Engineer: The site has a lone aromatic residue, a phenylalanine on a strand of the target, a TusA family sulfurtransferase from Segnochrobactrum spirostomi.
The target sequence is: MQADAPLLDLLGLRCPLPVMRMRAALAEAAAGSRLVIRVNDPLAAVDIPHACREDGHAARLVTRDGTALTFEVRKRI
The starting nanobody is: QVQLVESGGGLVQAGGSLRLSCAASERISDSPLSGWFRQAPGKEREFVAAIVSDGGSTDYADSVKGRFTISRDNNKNTISLQMNSLKPEDTAVYYCAALWQDEDSDEWDAIWHWGQGTQVTVSS

Co-folded model of the target and the binder:
Amino acid sequence: MQADAPLLDLLGLRCPLPVMRMRAALAEAAAGSRLVIRVNDPLAAVDIPHACREDGHAARLVTRDGTALTFEVRKRI
Amino acid sequence: QVQLVESGGGLVQAGGSLRLSCAASERISDSPLSGWFRQAPGKEREFVAAIVSDGGSTDYADSVKGRFTISRDNNKNTISLQMNSLKPEDTAVYYCAALWQDEDSDEWDAIWHWGQGTQVTVSS
């Protein structure tokens, strides 16, 4: 995990809020920049990588703690 | 290629029980999180239940807590959903889903795989 990527901590938020918050943050981000996103709503865990694929971004799972997942997202160039 | 196949759906009277099963073509223990979702006609997809790869944590939608139990069998490579005290509101197509990520790749490719779904109909 790179130390400079901002954390978007979305624990406790339910669909559709996590994807909306991610998209808002990515809209302000520079191309190619990274965002770390933490969710524990299983629908959000489905929707985050799906929305990234829809929007042309990349997503990977970097950690899991119980049913909480942490994704790293990289905005498209 | 990961394939997920659901079985066990059907028609049941309110108060009854069904057991859904999901067979995976890849090792389900390599999936960090897997579970069941459902979609009734004209409604948004809804989370039902999830289980982590080591079986140590589960999560349930409030609407099914106490009635449904998710489990997995790593030797048979399946996840199951025991559904008790069924209500007409549980009528939906039930989907098995699991998250996979290529273990030996730097590639950014977390992806959910979905079954084709199994119909559950609960009559009043």
């Amino acid at each position: 995990m790179q130390a400079d990527a901002p954390l978007l901590d979305l624990l406790g938020l339910r669909c559709p809020l996590p994807v909306m918050r991610m998209r808002a943050a990515l809209a302000e981000a520079a191309a190619g920049s990274r965002l770390v996103i933490r969710v524990n709503d299983p629908l959000a865990a489905v929707d985050i990588p799906h929305a990234c694929r829809e929007d042309g971004h990349a997503a990977r799972l970097v950690t899991r703690d119980g049913t909480a997942l942490t994704f790293e997202v990289r905005k498209r160039i | 290629q990961v394939q997920l196949v659901e079985s066990g759906g059907g028609l049941v009277q309110a108060g009854g029980s069904l057991r859904l099963s999901c067979a995976a073509s890849e090792r389900i223990s390599d999936s960090p999180l897997s579970g069941w979702f459902r979609q009734a006609p004209g409604k948004e997809r809804e989370f039902v239940a999830a289980i982590v790869s080591d079986g140590g944590s589960t999560d349930y939608a409030d609407s099914v807590k106490g009635r449904f139990t998710i489990s997995r069998d790593n030797n048979k490579n399946t996840i199951s959903l025991q559904m008790n005290s069924l209500k007409p509101e549980d009528t939906a197509v039930y989907y098995c889903a699991a998250l996979w990520q290529d273990e030996d790749s730097d590639e950014w490719d977390a992806i959910w795989h979905w079954g084709q779904g199994t119909q559950v109909t609960v009559s009043s």
How do they meet?

Analyst: With each chain numbered sequentially, the binder's framework covers target helix residues Pro42, Leu43 and Val46. Its CDR1 and CDR2 loops reach the target's Leu61 to Leu69 stretch, while CDR3 spans helix and strands. All structures and binding effects here come from evaluating computer models, not from measurement.

Engineer: What does Glu103→Asp do in the binder's CDR3?

Analyst: Predicted affinity is essentially unchanged. Neither acid makes steady contact with the target, so the starting design remains the incumbent.

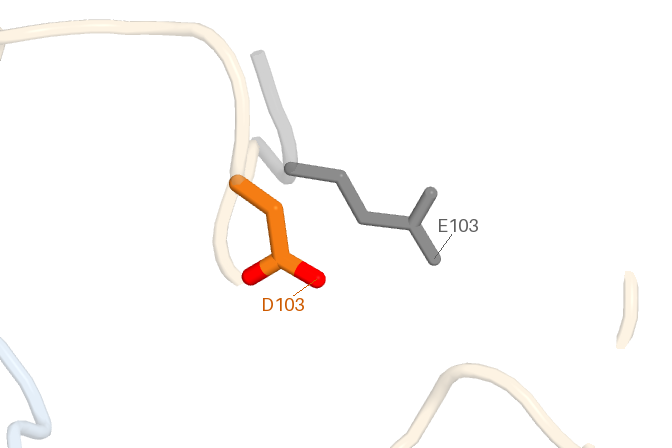
Glu103→Asp, with no target residue near enough to draw; close-ups show old side chains gray, new ones orange and target residues blue. Each close-up shows one of several predicted models, with close polar atoms joined by dashes; the description keeps to bonds found in a majority of the models.

Engineer: And Val52→Thr in CDR2 with Ala110→Val in CDR3?

Analyst: The pair is a predicted gain and becomes the incumbent. Thr52 keeps contact with target Arg64 and Thr67 but leaves Gly66. Val110 retains the backbone hydrogen bond to target Ala59 and adds contact with Pro49 and Phe71. That nonpolar patch plausibly suits valine, though neither edit can claim the credit alone.

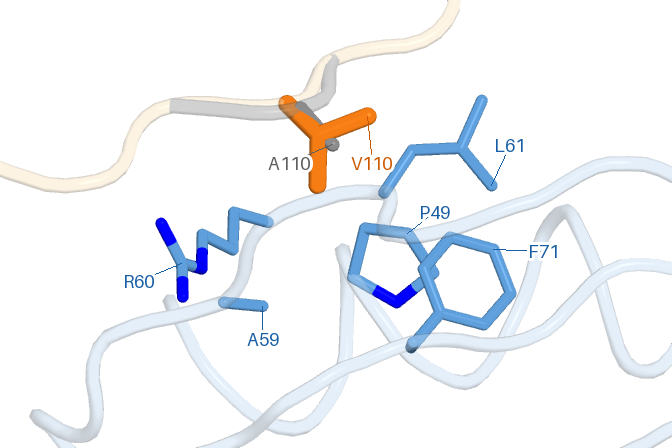
Ala110→Val beside target Pro49, Ala59, Arg60, Leu61 and Phe71.

Engineer: What about Ser53→Asp in CDR2?

Analyst: It is expected to help, and is carried forward. Serine only grazes target Arg64, whereas aspartate forms a salt bridge with it. Pairing opposite charges is the likely benefit.

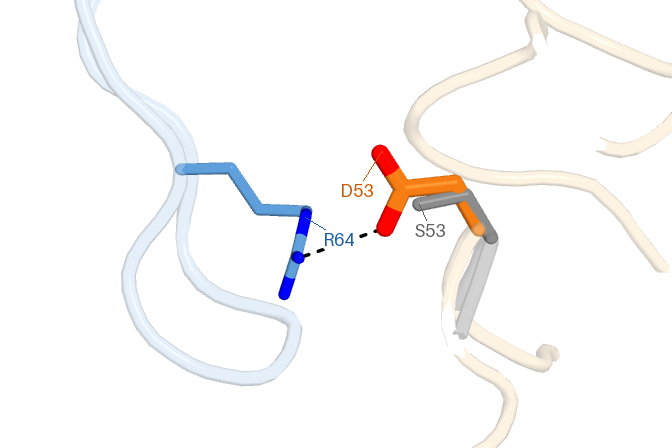
Ser53→Asp beside target Arg64.

Engineer: Take Ser57→Val and Asp59→Pro in CDR2, plus Leu99→Val and Trp112→Phe in CDR3.

Analyst: That candidate scores far below the incumbent and has no reliable placement. In the incumbent, Ser57 and Asp59 meet target Gly66 and Thr67, Leu99 brushes Leu61 and Leu69, and Trp112 hydrogen-bonds to Ala45's backbone. Phenylalanine cannot make that bond, and proline restricts the backbone, but the cause is unresolved.

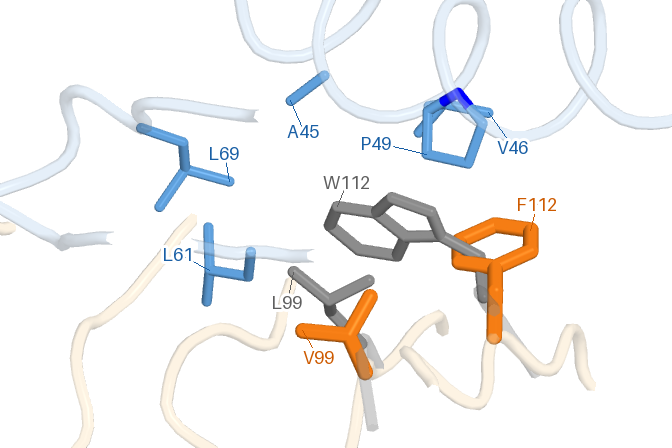
Trp112→Phe and Leu99→Val, overlaid on the earlier pose, near target Ala45, Val46, Pro49, Leu61 and Leu69.

Engineer: How about Leu33→Gly in CDR1, with Asp53→Tyr, Thr58→His and Ile111→Tyr?

Analyst: A large predicted loss, again with an uncertain pose. Glycine removes the side chain lying against target Thr67 and Leu69, and Tyr53 lacks the charge that pairs with Arg64. The other edits put rings where the incumbent approaches target Thr67 and Arg53. Any could contribute.

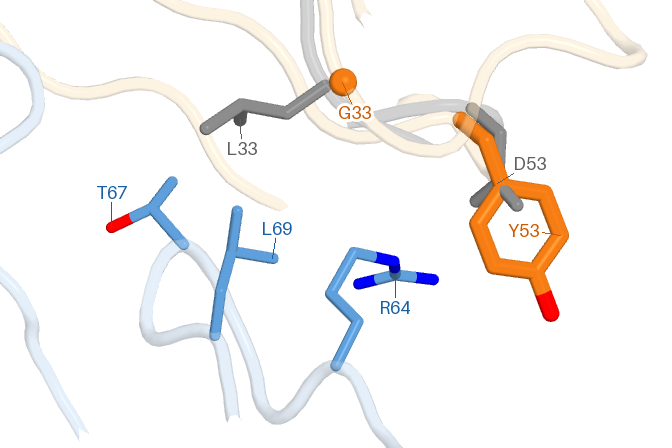
Asp53→Tyr and Leu33→Gly, overlaid on the earlier pose, near target Arg64, Thr67 and Leu69.

Engineer: And Gln101→His in CDR3?

Analyst: It is expected to hurt. Glutamine rests on target Arg60 and Leu61 and hydrogen-bonds to Leu61's backbone, while histidine holds no lasting contact. Nearby packing shifts too. An amide probably fits this strand edge better than a ring.

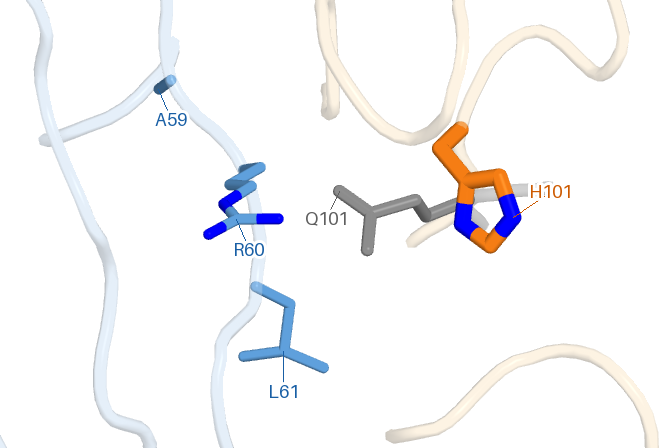
Gln101→His near target Ala59, Arg60 and Leu61.

Engineer: What happens with Pro32→Val in CDR1?

Analyst: It scores level with the incumbent, which stays. Valine keeps contact with target Leu61 and adds a backbone hydrogen bond to Arg64, while binder Glu103 reaches target Thr63. However, binder Asp54 loses its salt bridge to Arg64, and Gln101 its backbone partner. The changes seem to cancel.

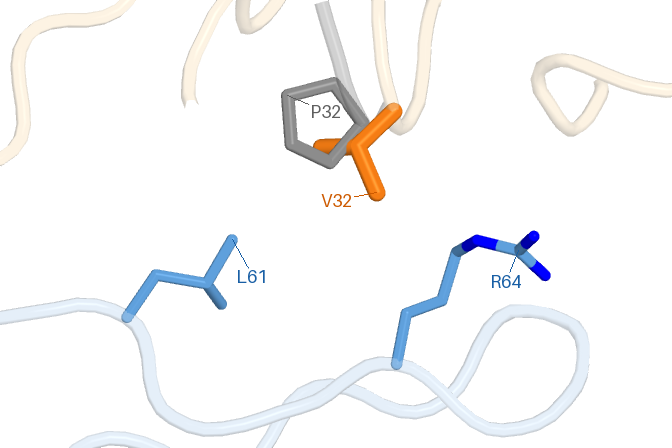
Pro32→Val beside target Leu61 and Arg64.

Engineer: Suppose we combine Leu33→Met, Asp54→Ser, Ser57→Ala and Val110→Ala.

Analyst: Predicted affinity is lower. Met33 and Ala57 keep their predecessors' partners, but Ser54 trades the salt bridge to target Arg64 for contact with Gly66, and Ala110 lets go of Pro49 and Phe71. The lost charge is one plausible cause among several.

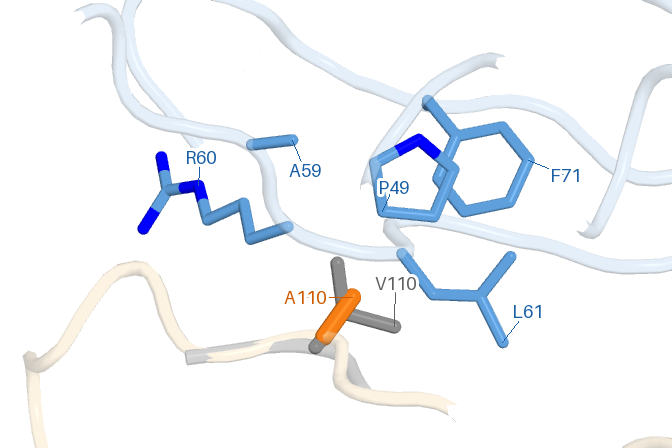
Val110→Ala near target Pro49, Ala59, Arg60, Leu61 and Phe71.

Engineer: And Pro32→Gly?

Analyst: This one scores below the incumbent. Glycine merely skims target Leu61, and binder Leu99 moving against that residue evidently does not compensate. Since valine is tolerated, some nonpolar bulk seems to matter more than proline's ring.

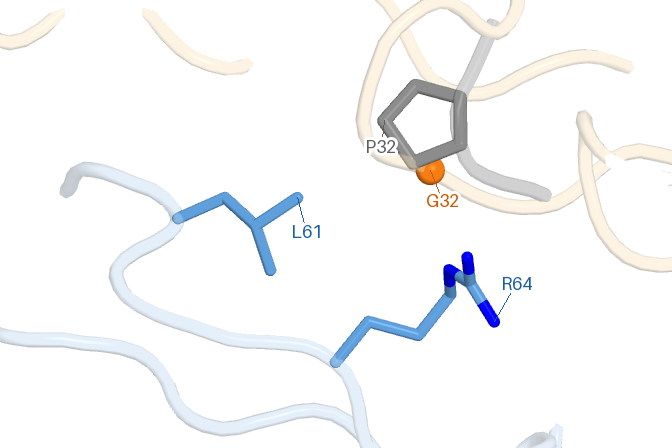
Pro32→Gly near target Leu61 and Arg64.

Engineer: What of Leu33→Pro, Asp59→Gly, Leu99→Ile and Ile111→Phe?

Analyst: Together they are expected to hurt badly, and no dependable pose emerges. The edits alter residues facing target Thr67, Leu69, Leu61 and Arg53. Proline and glycine may also disturb the binder's fold, but no single edit can be blamed.

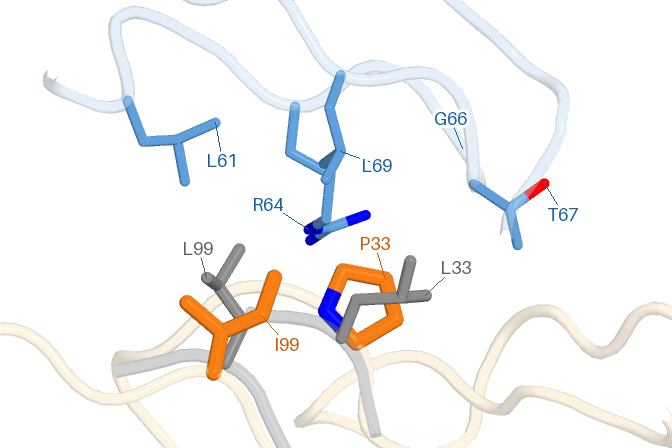
Leu33→Pro and Leu99→Ile, overlaid on the earlier pose, near target Leu61, Arg64, Gly66, Thr67 and Leu69.

Engineer: How does Glu103→Asp fare with Asp106→Ser?

Analyst: There is no clear predicted change, so neither is kept. Both CDR3 positions lack a regular target partner before and after.

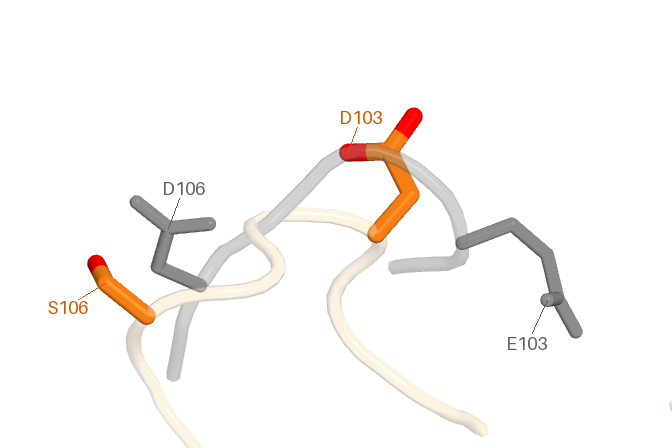
Asp106→Ser and Glu103→Asp, with no target residue near enough to draw.

Engineer: And Asp53→Gln with Trp112→Phe?

Analyst: Predicted affinity is much lower. Neutral Gln53 hardly reaches target Arg64, and binder Asp54's salt bridge goes too. Phe112 still covers target Ala45 and Val46 but cannot donate tryptophan's hydrogen bond. Polar contacts thus vanish in separate places, and their shares of the loss are unknown.

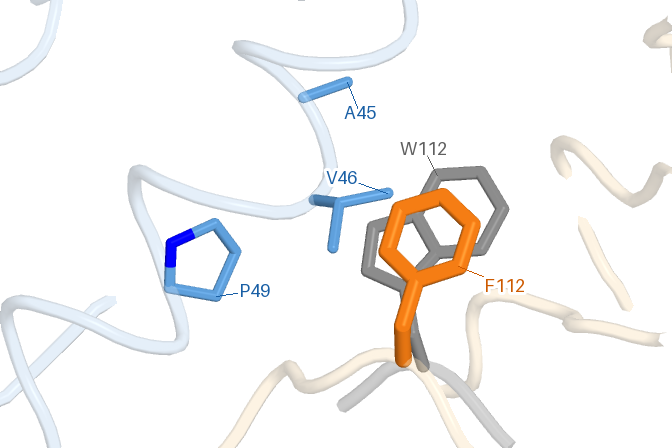
Trp112→Phe beside target Ala45, Val46 and Pro49.

Engineer: Consider Trp100→Phe, Glu103→Asp, Ser105→Asp and Ile111→Ala, all in CDR3.

Analyst: This candidate scores above the incumbent and replaces it. The contacts do not explain why. Positions 100, 103 and 105 have no consistent partner either way, Ala111 largely withdraws from target Arg53, and binder Phe37 loses touch with target Pro42.

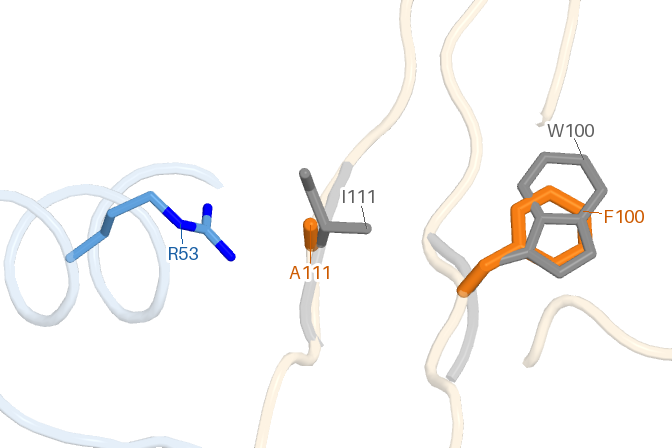
Ile111→Ala and Trp100→Phe, with target Arg53.

Engineer: What about Val110→Ala by itself?

Analyst: Predicted affinity holds about steady, and valine stays. Alanine gives up target Pro49 and Phe71, but keeps the backbone bond to Ala59 and makes another to Arg53. Valine's extra packing therefore looks dispensable here, which cautions against crediting it for the earlier gain.

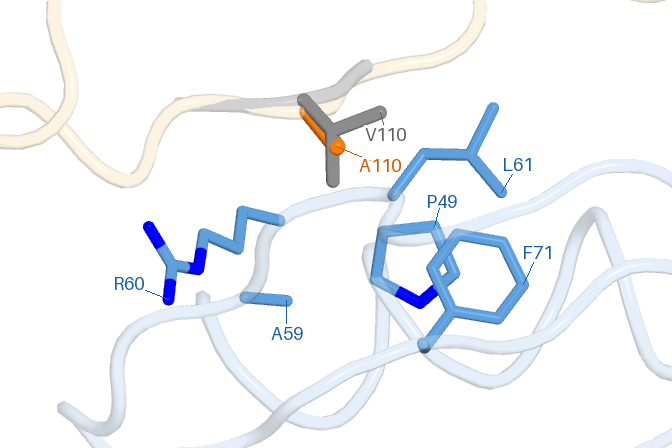
Val110→Ala near target Pro49, Ala59, Arg60, Leu61 and Phe71.

Engineer: And Asp106→Glu?

Analyst: It scores about the same and is not adopted. Neither acid engages the target steadily. Binder Asp109 loses its backbone bond to target Ala59 without evident cost.

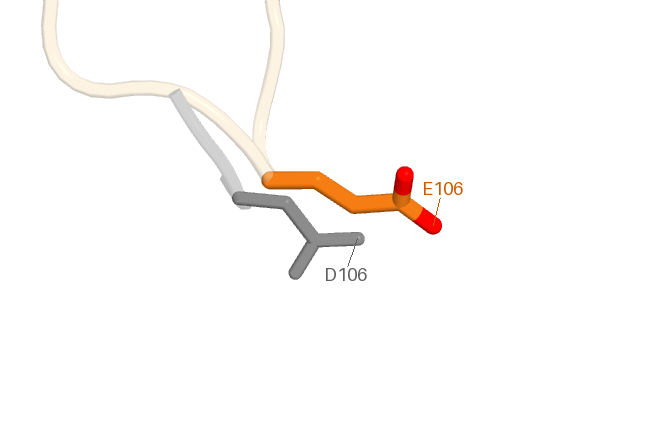
Asp106→Glu, with no target residue near enough to draw.

Engineer: How do Asp53→Gly, Phe100→Trp, Val110→Ala and Ala111→Ile do together?

Analyst: They bring a large predicted loss. Gly53 abandons target Arg64, Ala110 leaves Phe71, Ile111 returns to Arg53, and Trp100 has no partner. Since Ala110 alone is tolerated, the missing salt bridge is a likelier cause, though undoing part of the previous gain may also matter.

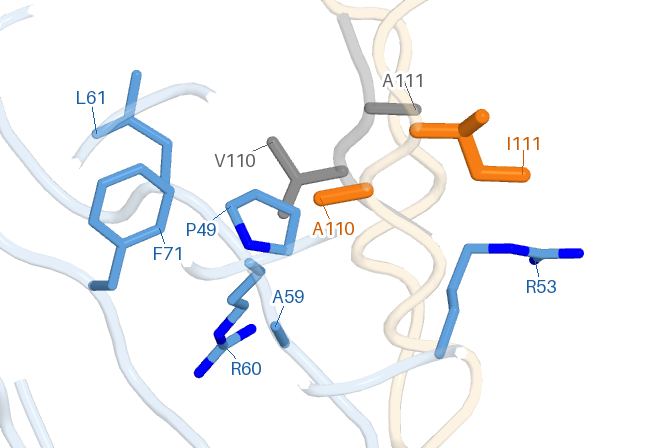
Val110→Ala and Ala111→Ile near target Pro49, Arg53, Ala59, Arg60, Leu61 and Phe71.

Engineer: What about Gln101→Asn with Trp112→Val?

Analyst: The pair is expected to hurt. Asn101 preserves the packing and hydrogen bond at target Leu61. Val112 touches only Val46, losing Ala45 altogether, which makes it the stronger suspect.

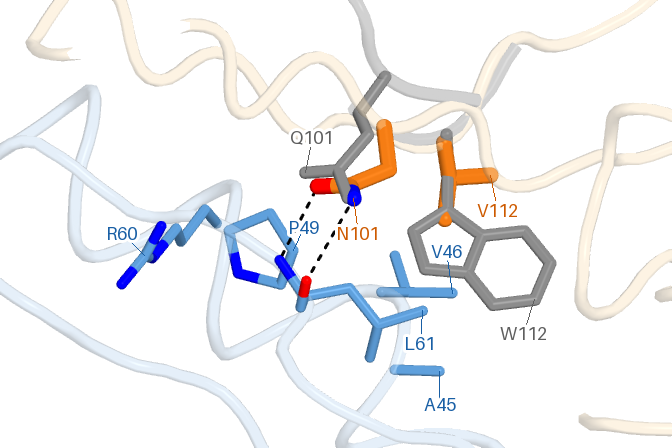
Trp112→Val and Gln101→Asn near target Ala45, Val46, Pro49, Arg60 and Leu61.

Engineer: And Trp112→Ile?

Analyst: Predicted affinity is lower. Isoleucine keeps target Val46 but neither covers Ala45 nor bonds to its backbone. With this edit isolated, greasy bulk appears a poor substitute for tryptophan's broad ring and NH donor.

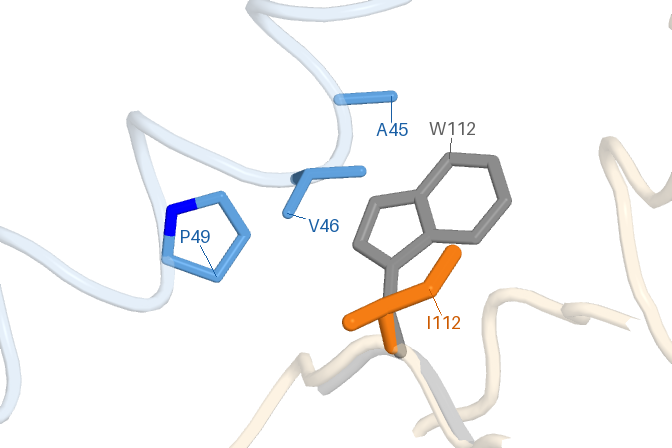
Trp112→Ile near target Ala45, Val46 and Pro49.

Engineer: Which design comes out best overall?

Analyst: The incumbent carrying Val52→Thr, Ser53→Asp, Trp100→Phe, Glu103→Asp, Ser105→Asp, Ala110→Val and Ile111→Ala. It scores far above the start, with a confidently modelled interface.
Its sequence is: QVQLVESGGGLVQAGGSLRLSCAASERISDSPLSGWFRQAPGKEREFVAAITDDGGSTDYADSVKGRFTISRDNNKNTISLQMNSLKPEDTAVYYCAALFQDDDDDEWDVAWHWGQGTQVTVSS

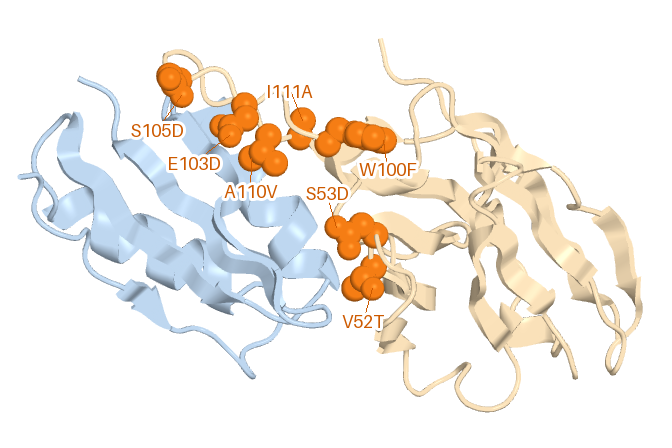
The final complex, with the target pale blue, the binder pale orange and changed side chains as orange spheres.

Engineer: So what does this target want from a binder?

Analyst: The predictions favor acidic side chains facing target Arg64, most clearly binder Asp53, with Asp54 alongside. They favor tryptophan at binder position 112, against target Ala45 and Val46. Target Leu61 suits an amide at 101 and proline or valine at 32. Binder position 110 pairs its backbone with target Ala59 and accepts valine or alanine, while 103 and 106 tolerate the small swaps tried.

Binder Trp108 on the target's strands and Phe37, Phe47 and Trp114 on its helix also carry the modelled interface, though no edit tests them. The predictions argue against glycine at 32, histidine at 101, aliphatic replacements for Trp112 and removing the charge at 53. Less certainly, since the evidence comes from combined edits, they discourage proline or glycine at 33 and 59.